Client: My target is the anti-sigma B factor antagonist from Sanguibacter: MGNAEVGAFALDDKNESRWILTGEIDISVHEKFREVWSVDRRSATPVDVDMSDVTFIDSSGLRILYDARRATPEDEVPTLTNVPERVRWIIDVTGLTEMFRLVPAAPES

My starting design is an 82-residue minibinder: PSLRELVESMDDFSPDSFEEFLELLAEEFEKAGKNLEKPAEIFREAARLIEEYFERSGEPESEDLFDIKMAVADVFLRYVNQ

Where does it sit?

Consultant: Binder helices 3 and 4 cover a hydrophobic patch formed by target W89, I90, V93 and T94. Around it lie the target's F56–S59 stretch, R63, Y66 and R86. All structures and binding effects here are computed estimates that only experiments could confirm.

Client: Binder F76, in helix 4, rests on target W89 and V93. Is the F76→W design a poorer binder?

Consultant: No, it is predicted to be about equivalent, so the start remains our template, the best design so far. The larger ring also reaches target I90 and T94, with no evident benefit.

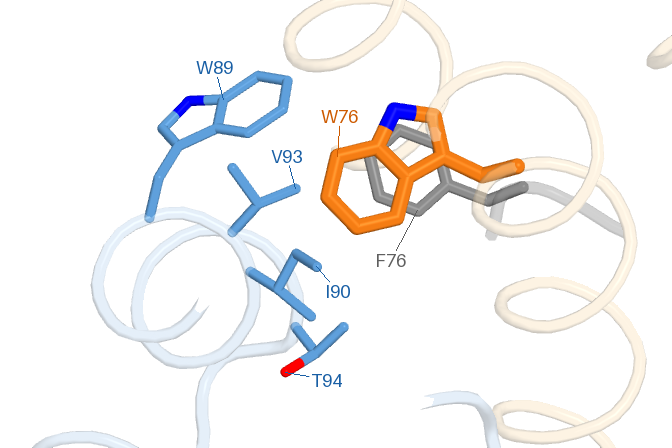
F76→W beside target W89, I90, V93 and T94, with the old side chain gray, the new one orange and target residues blue. In every panel, a dashed line is a polar contact in that particular model; a bond that most other predictions lack is treated as absent in the text.

Client: L77, in helix 4, lies against target D58, S59 and I90. How does L77→S alter the interaction?

Consultant: The predicted interaction is diminished, with no reliable pose. Serine is probably too small and polar to replace leucine against I90.

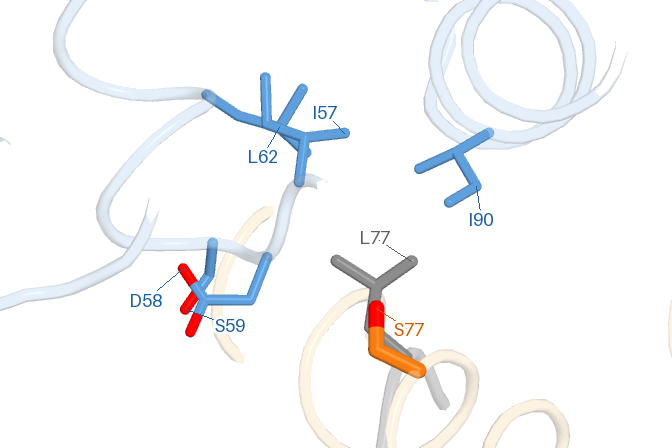
L77→S near target D58, S59 and I90.

Client: L6, in helix 1, has no consistent target contact. What does L6→F do to affinity?

Consultant: It leaves predicted affinity about the same. Phenylalanine also stays clear of the target, and the template is unchanged.

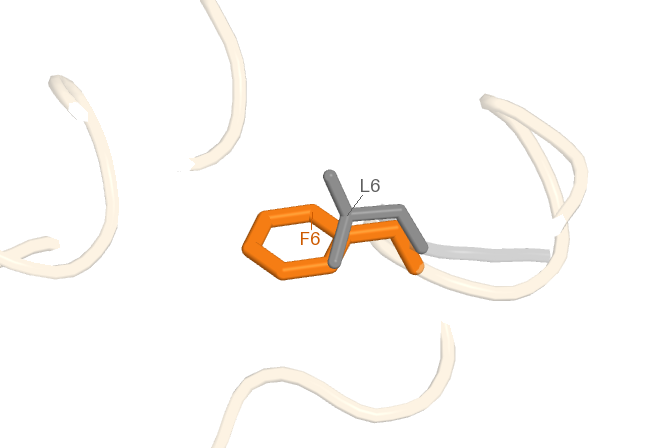
L6→F, with no target residue close enough to draw.

Client: In helix 4, F66 touches target R63 and Y66, and D74 hydrogen-bonds to target S59. Is F66→H with D74→T expected to increase affinity?

Consultant: No, a decrease is expected, and the placement is uncertain. Histidine offers less hydrophobic surface and threonine may miss S59, but either could be responsible.

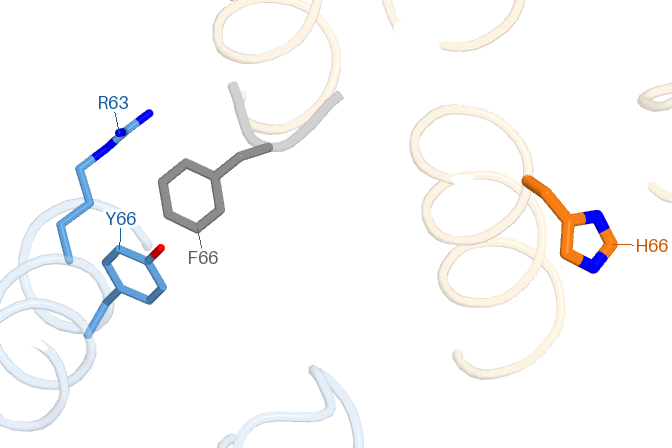
F66→H, overlaid on the template's pose, near target R63 and Y66.

Client: Also in helix 4, D67 forms a salt bridge with target R63, while N81 touches target F56 and hydrogen-bonds to R86. Does D67→Y with N81→L make a poorer binder?

Consultant: Yes, a poorer one is predicted, without a trustworthy pose. Both replacements remove a polar partner for a target arginine, which may explain it.

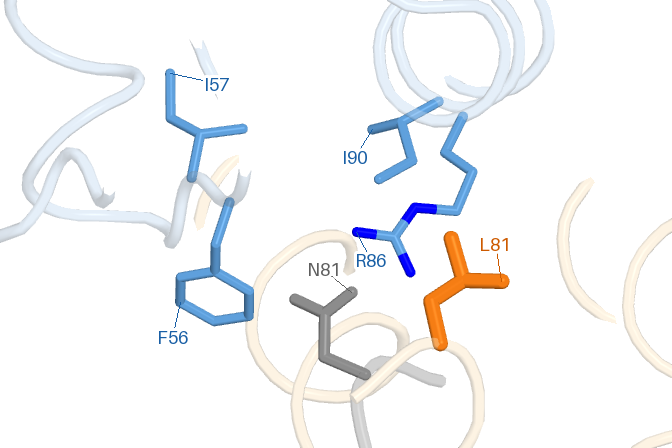
N81→L near target F56, I57, R86 and I90.

Client: L36, in helix 3, leans on target W89. How does L36→E change the interaction?

Consultant: The modelled interaction is enhanced, and this becomes the template. Glutamate keeps the W89 contact and adds a salt bridge to target R86, the likely source of the gain.

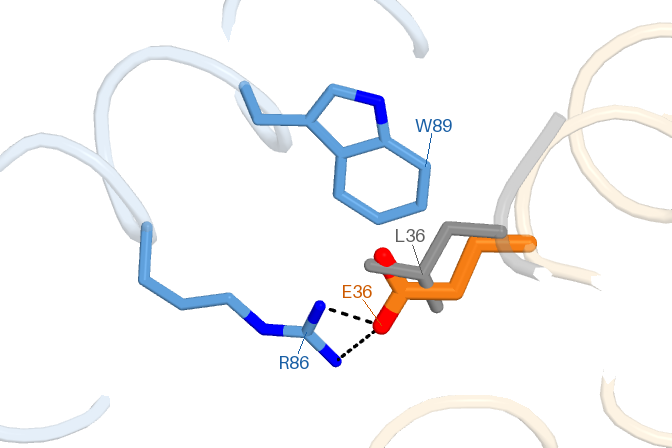
L36→E beside target R86 and W89.

Client: In helix 3, E37 has no regular target contact and R44 only grazes target V93. What does E37→D with R44→Y do to affinity?

Consultant: It reduces predicted affinity and leaves the pose in doubt. The old contacts don't explain why.

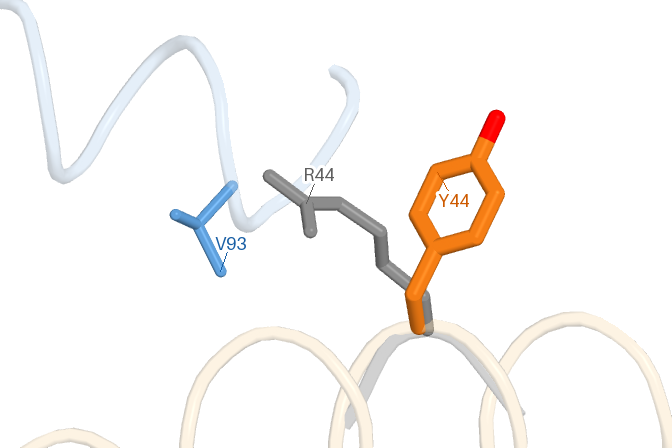
R44→Y, overlaid on the template's pose, near target V93.

Client: A40, in helix 3, sits against target V93, and L77 against target I90 and the D58–S59 stretch. Should A40→L with L77→E increase affinity?

Consultant: No, a large decrease is expected, with no dependable pose. Leucine may crowd V93, and glutamate would bring negative charge close to D58 and hydrophobic I90. Their effects can't be separated.

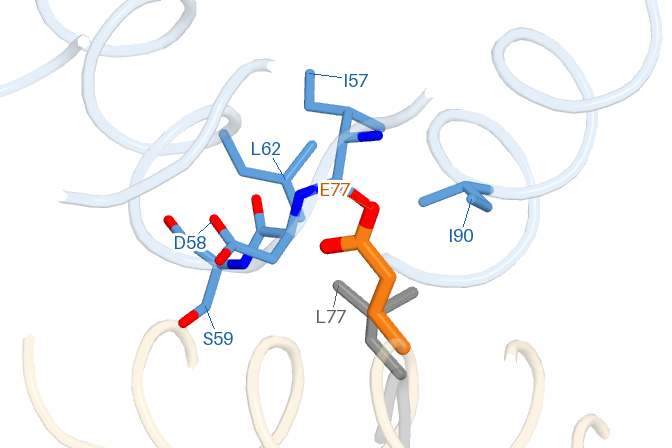
L77→E, overlaid on the template's pose, near target D58, S59 and I90.

Client: M70, in helix 4, contacts target L62 and R63, and N81 meets target F56 and R86. Is the design with M70→N and N81→Q a poorer binder?

Consultant: No, it is predicted to be far better, and both replacements enter the template. N70 lies against target S59. Q81 touches target F56 and I90 and hydrogen-bonds to the I57 backbone, plausibly thanks to its extra length. The pair shares the credit, which comes despite losing binder D67's salt bridge in this model.

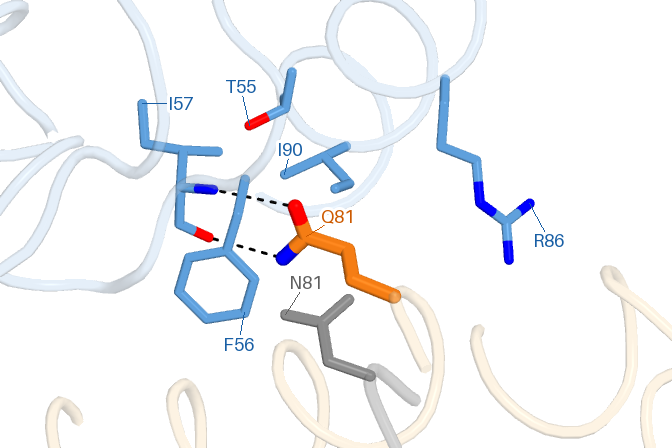
N81→Q near target F56, I57, R86 and I90.

Client: F43, in helix 3, covers target V93 and T94, and L77 now touches target D58 and I90. How does F43→L with L77→F affect the interaction?

Consultant: It is greatly diminished in the prediction, and no pose is convincing. Leucine may underfill one space, or phenylalanine overfill the other.

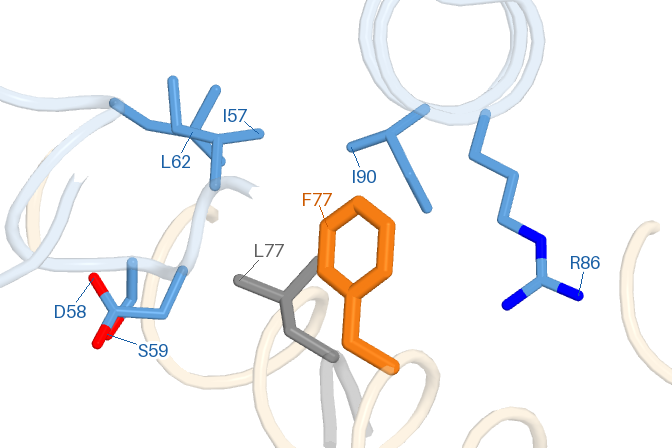
L77→F near target D58, S59 and I90.

Client: F76 still rests on target W89 and V93. What does F76→W do to affinity in this template?

Consultant: It sharply reduces predicted affinity. Tryptophan again adds target I90 and T94, and binder A40 now touches W89, so the contacts don't explain the loss. A replacement that was neutral earlier evidently depends on its surroundings.

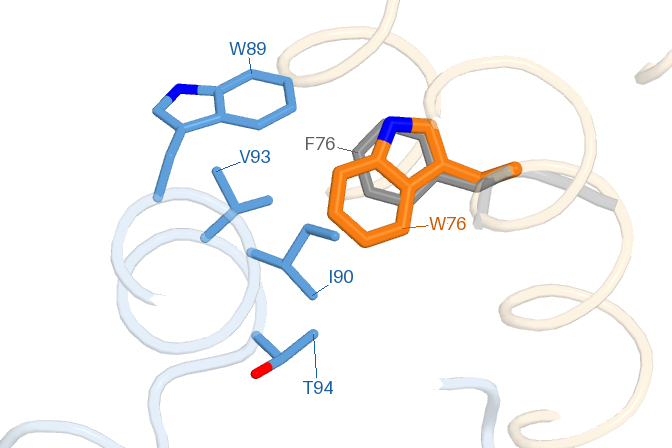
F76→W among target W89, I90, V93 and T94.

Client: F43 lies on target V93 and T94, while Q81 touches target F56 and I90 and bonds to the I57 backbone. Is F43→Y with Q81→F expected to increase affinity?

Consultant: No, a large decrease is expected, and the pose is unresolved. Phenylalanine cannot make glutamine's hydrogen bond, a possible cause, though tyrosine may contribute.

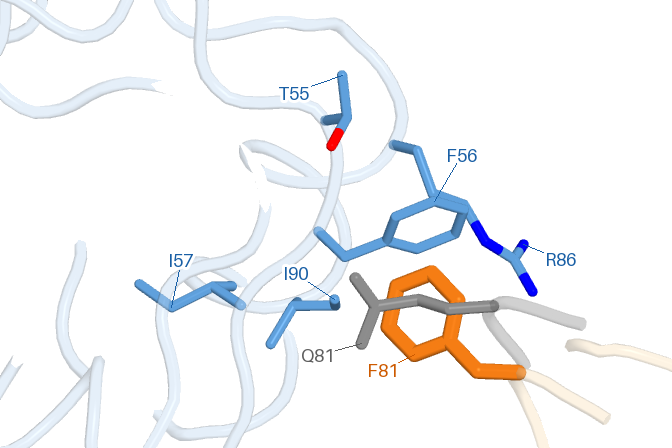
Q81→F near target F56, I57 and I90.

Client: L6 is off the interface, F43 meets target V93 and T94, and F76 meets target W89 and V93. Does combining L6→F, F43→Y and F76→W give a poorer binder?

Consultant: No, it gives a better predicted binder and the new template. F6 stays away from the target, Y43 keeps V93 and T94, and W76 spans the hydrophobic patch. Binder E63 gains a salt bridge to target R70, and binder F66 rests on target R63 and Y66. Since F76→W alone hurt the same template, the replacements may work cooperatively.

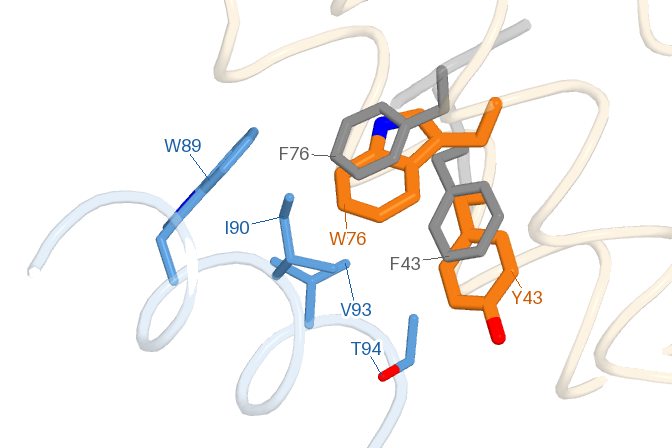
F76→W and F43→Y against target W89, I90, V93 and T94.

Client: With Y43 on target V93 and T94, how does Y43→R alter the interaction?

Consultant: The predicted interaction is much diminished, with no credible pose. A flexible, charged side chain probably covers this surface less well than an aromatic ring.

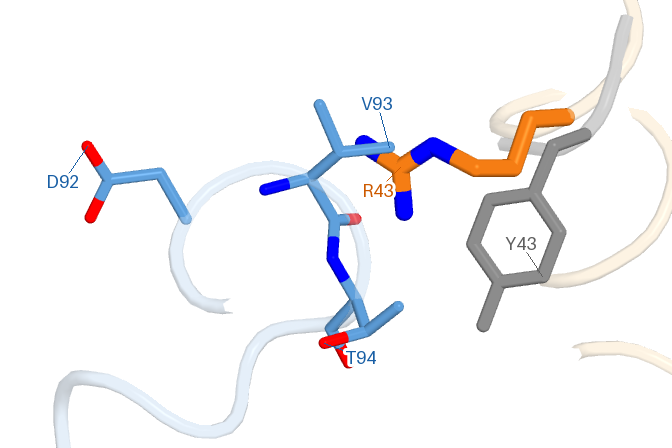
Y43→R, overlaid on the template's pose, near target D92, V93 and T94.

Client: D16 and F18, in helix 2, have no lasting target contacts, while D74 hydrogen-bonds to target S59. What do D16→E, F18→L and D74→A together do to affinity?

Consultant: They reduce predicted affinity greatly. A74 only brushes S59, and the other two remain off the interface. The lost hydrogen bond is a likely cause, though the helix 2 replacements could disturb the binder's fold.

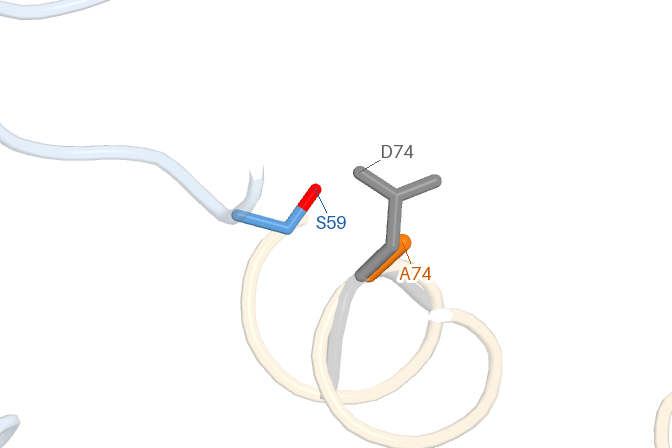
D74→A beside target S59.

Client: E36 pairs with target R86 and touches W89. Would you expect E36→W to increase affinity?

Consultant: No, I expect a decrease. Tryptophan touches both residues but cannot form the salt bridge, and binder Y43 loses target V93 and T94. Charge seems more useful here than bulk.

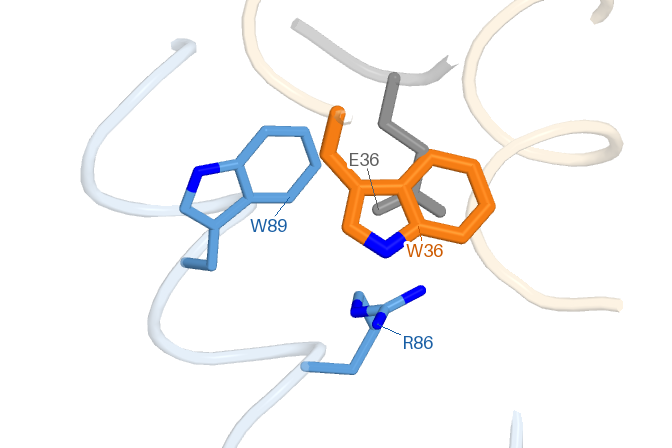
E36→W beside target R86 and W89.

Client: P39, in helix 3, makes no consistent target contact, and S62, in helix 4, skims target Y66. Is P39→L with S62→P a poorer binder?

Consultant: No, it is predicted to be better, and both join the template. Their own contacts hardly change, but binder F66 gains target L96 and binder V80 regains W89. Removing one proline and adding another may adjust how the helices sit.

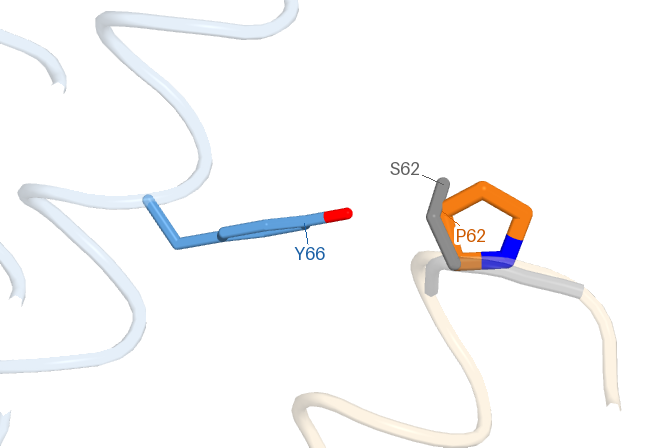
S62→P near target Y66.

Client: N70 lies against target S59 and hydrogen-bonds to its backbone. How does N70→D change the interaction?

Consultant: The modelled interaction is greatly diminished. Aspartate gains a salt bridge to target R63 but loses the backbone bond, and binder E63 loses target Y66 and R70. Asparagine's amide can donate a hydrogen bond, which may matter more here than charge pairing.

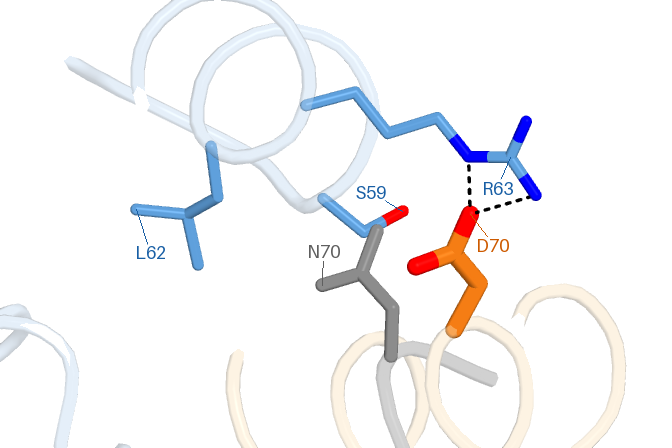
N70→D near target S59, L62 and R63.

Client: A40 touches target V93, and F66 touches target R63, Y66 and L96. What does A40→V with F66→N do to affinity?

Consultant: It lowers predicted affinity sharply, so the template stands. V40 reaches W89 as well as V93, but N66 has no stable contact and binder E63 loses target Y66. Losing the aromatic ring is a plausible cause, though valine may also shift the fit.

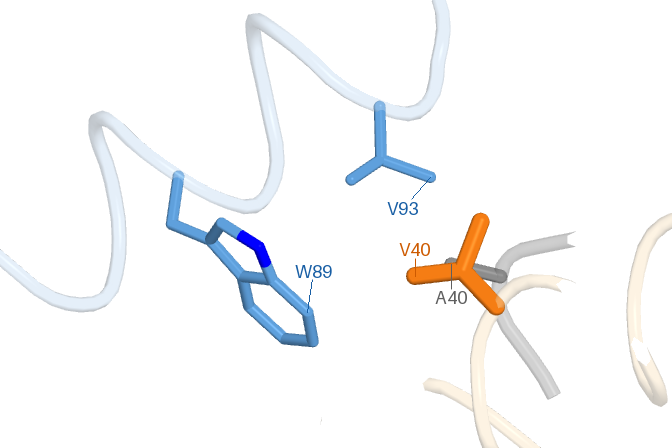
A40→V beside target W89 and V93.

Client: Which design is best overall?

Consultant: The one carrying L6→F, L36→E, P39→L, F43→Y, S62→P, M70→N, F76→W and N81→Q. It is predicted to bind far better than the start, with a confidently modelled interface: PSLREFVESMDDFSPDSFEEFLELLAEEFEKAGKNEEKLAEIYREAARLIEEYFERSGEPEPEDLFDIKNAVADVWLRYVQQ

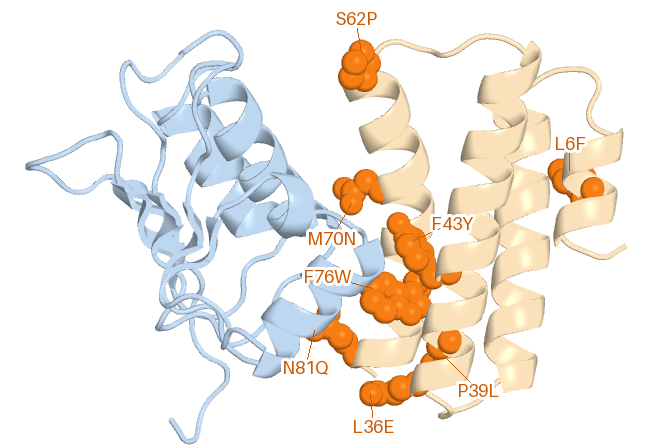
The final complex, with the target pale blue, the binder pale orange and side chains that differ from the start as orange spheres.

Client: What does this target want from a binder?

Consultant: The predictions favor a hydrophobic center over target W89, I90, V93 and T94, supplied by binder A40, Y43, W76, L77 and V80. Tryptophan at 76 is favored only alongside other replacements. Binder F66 adds an aromatic contact with target R63, Y66 and L96.

Around that center they favor well-placed polar groups: acidic E36 for target R86, acidic E63 and D67 for target R63 and R70, N70 and D74 for target S59, and Q81 for the target's I57 backbone.

Single replacements argue against serine at binder position 77, arginine at 43, aspartate at 70 and tryptophan at 36. Combined replacements suggest, less firmly, avoiding bulk at 40, losing the ring at 66, shortening 74 or making 81 hydrophobic. Extra contacts alone don't guarantee better predicted binding.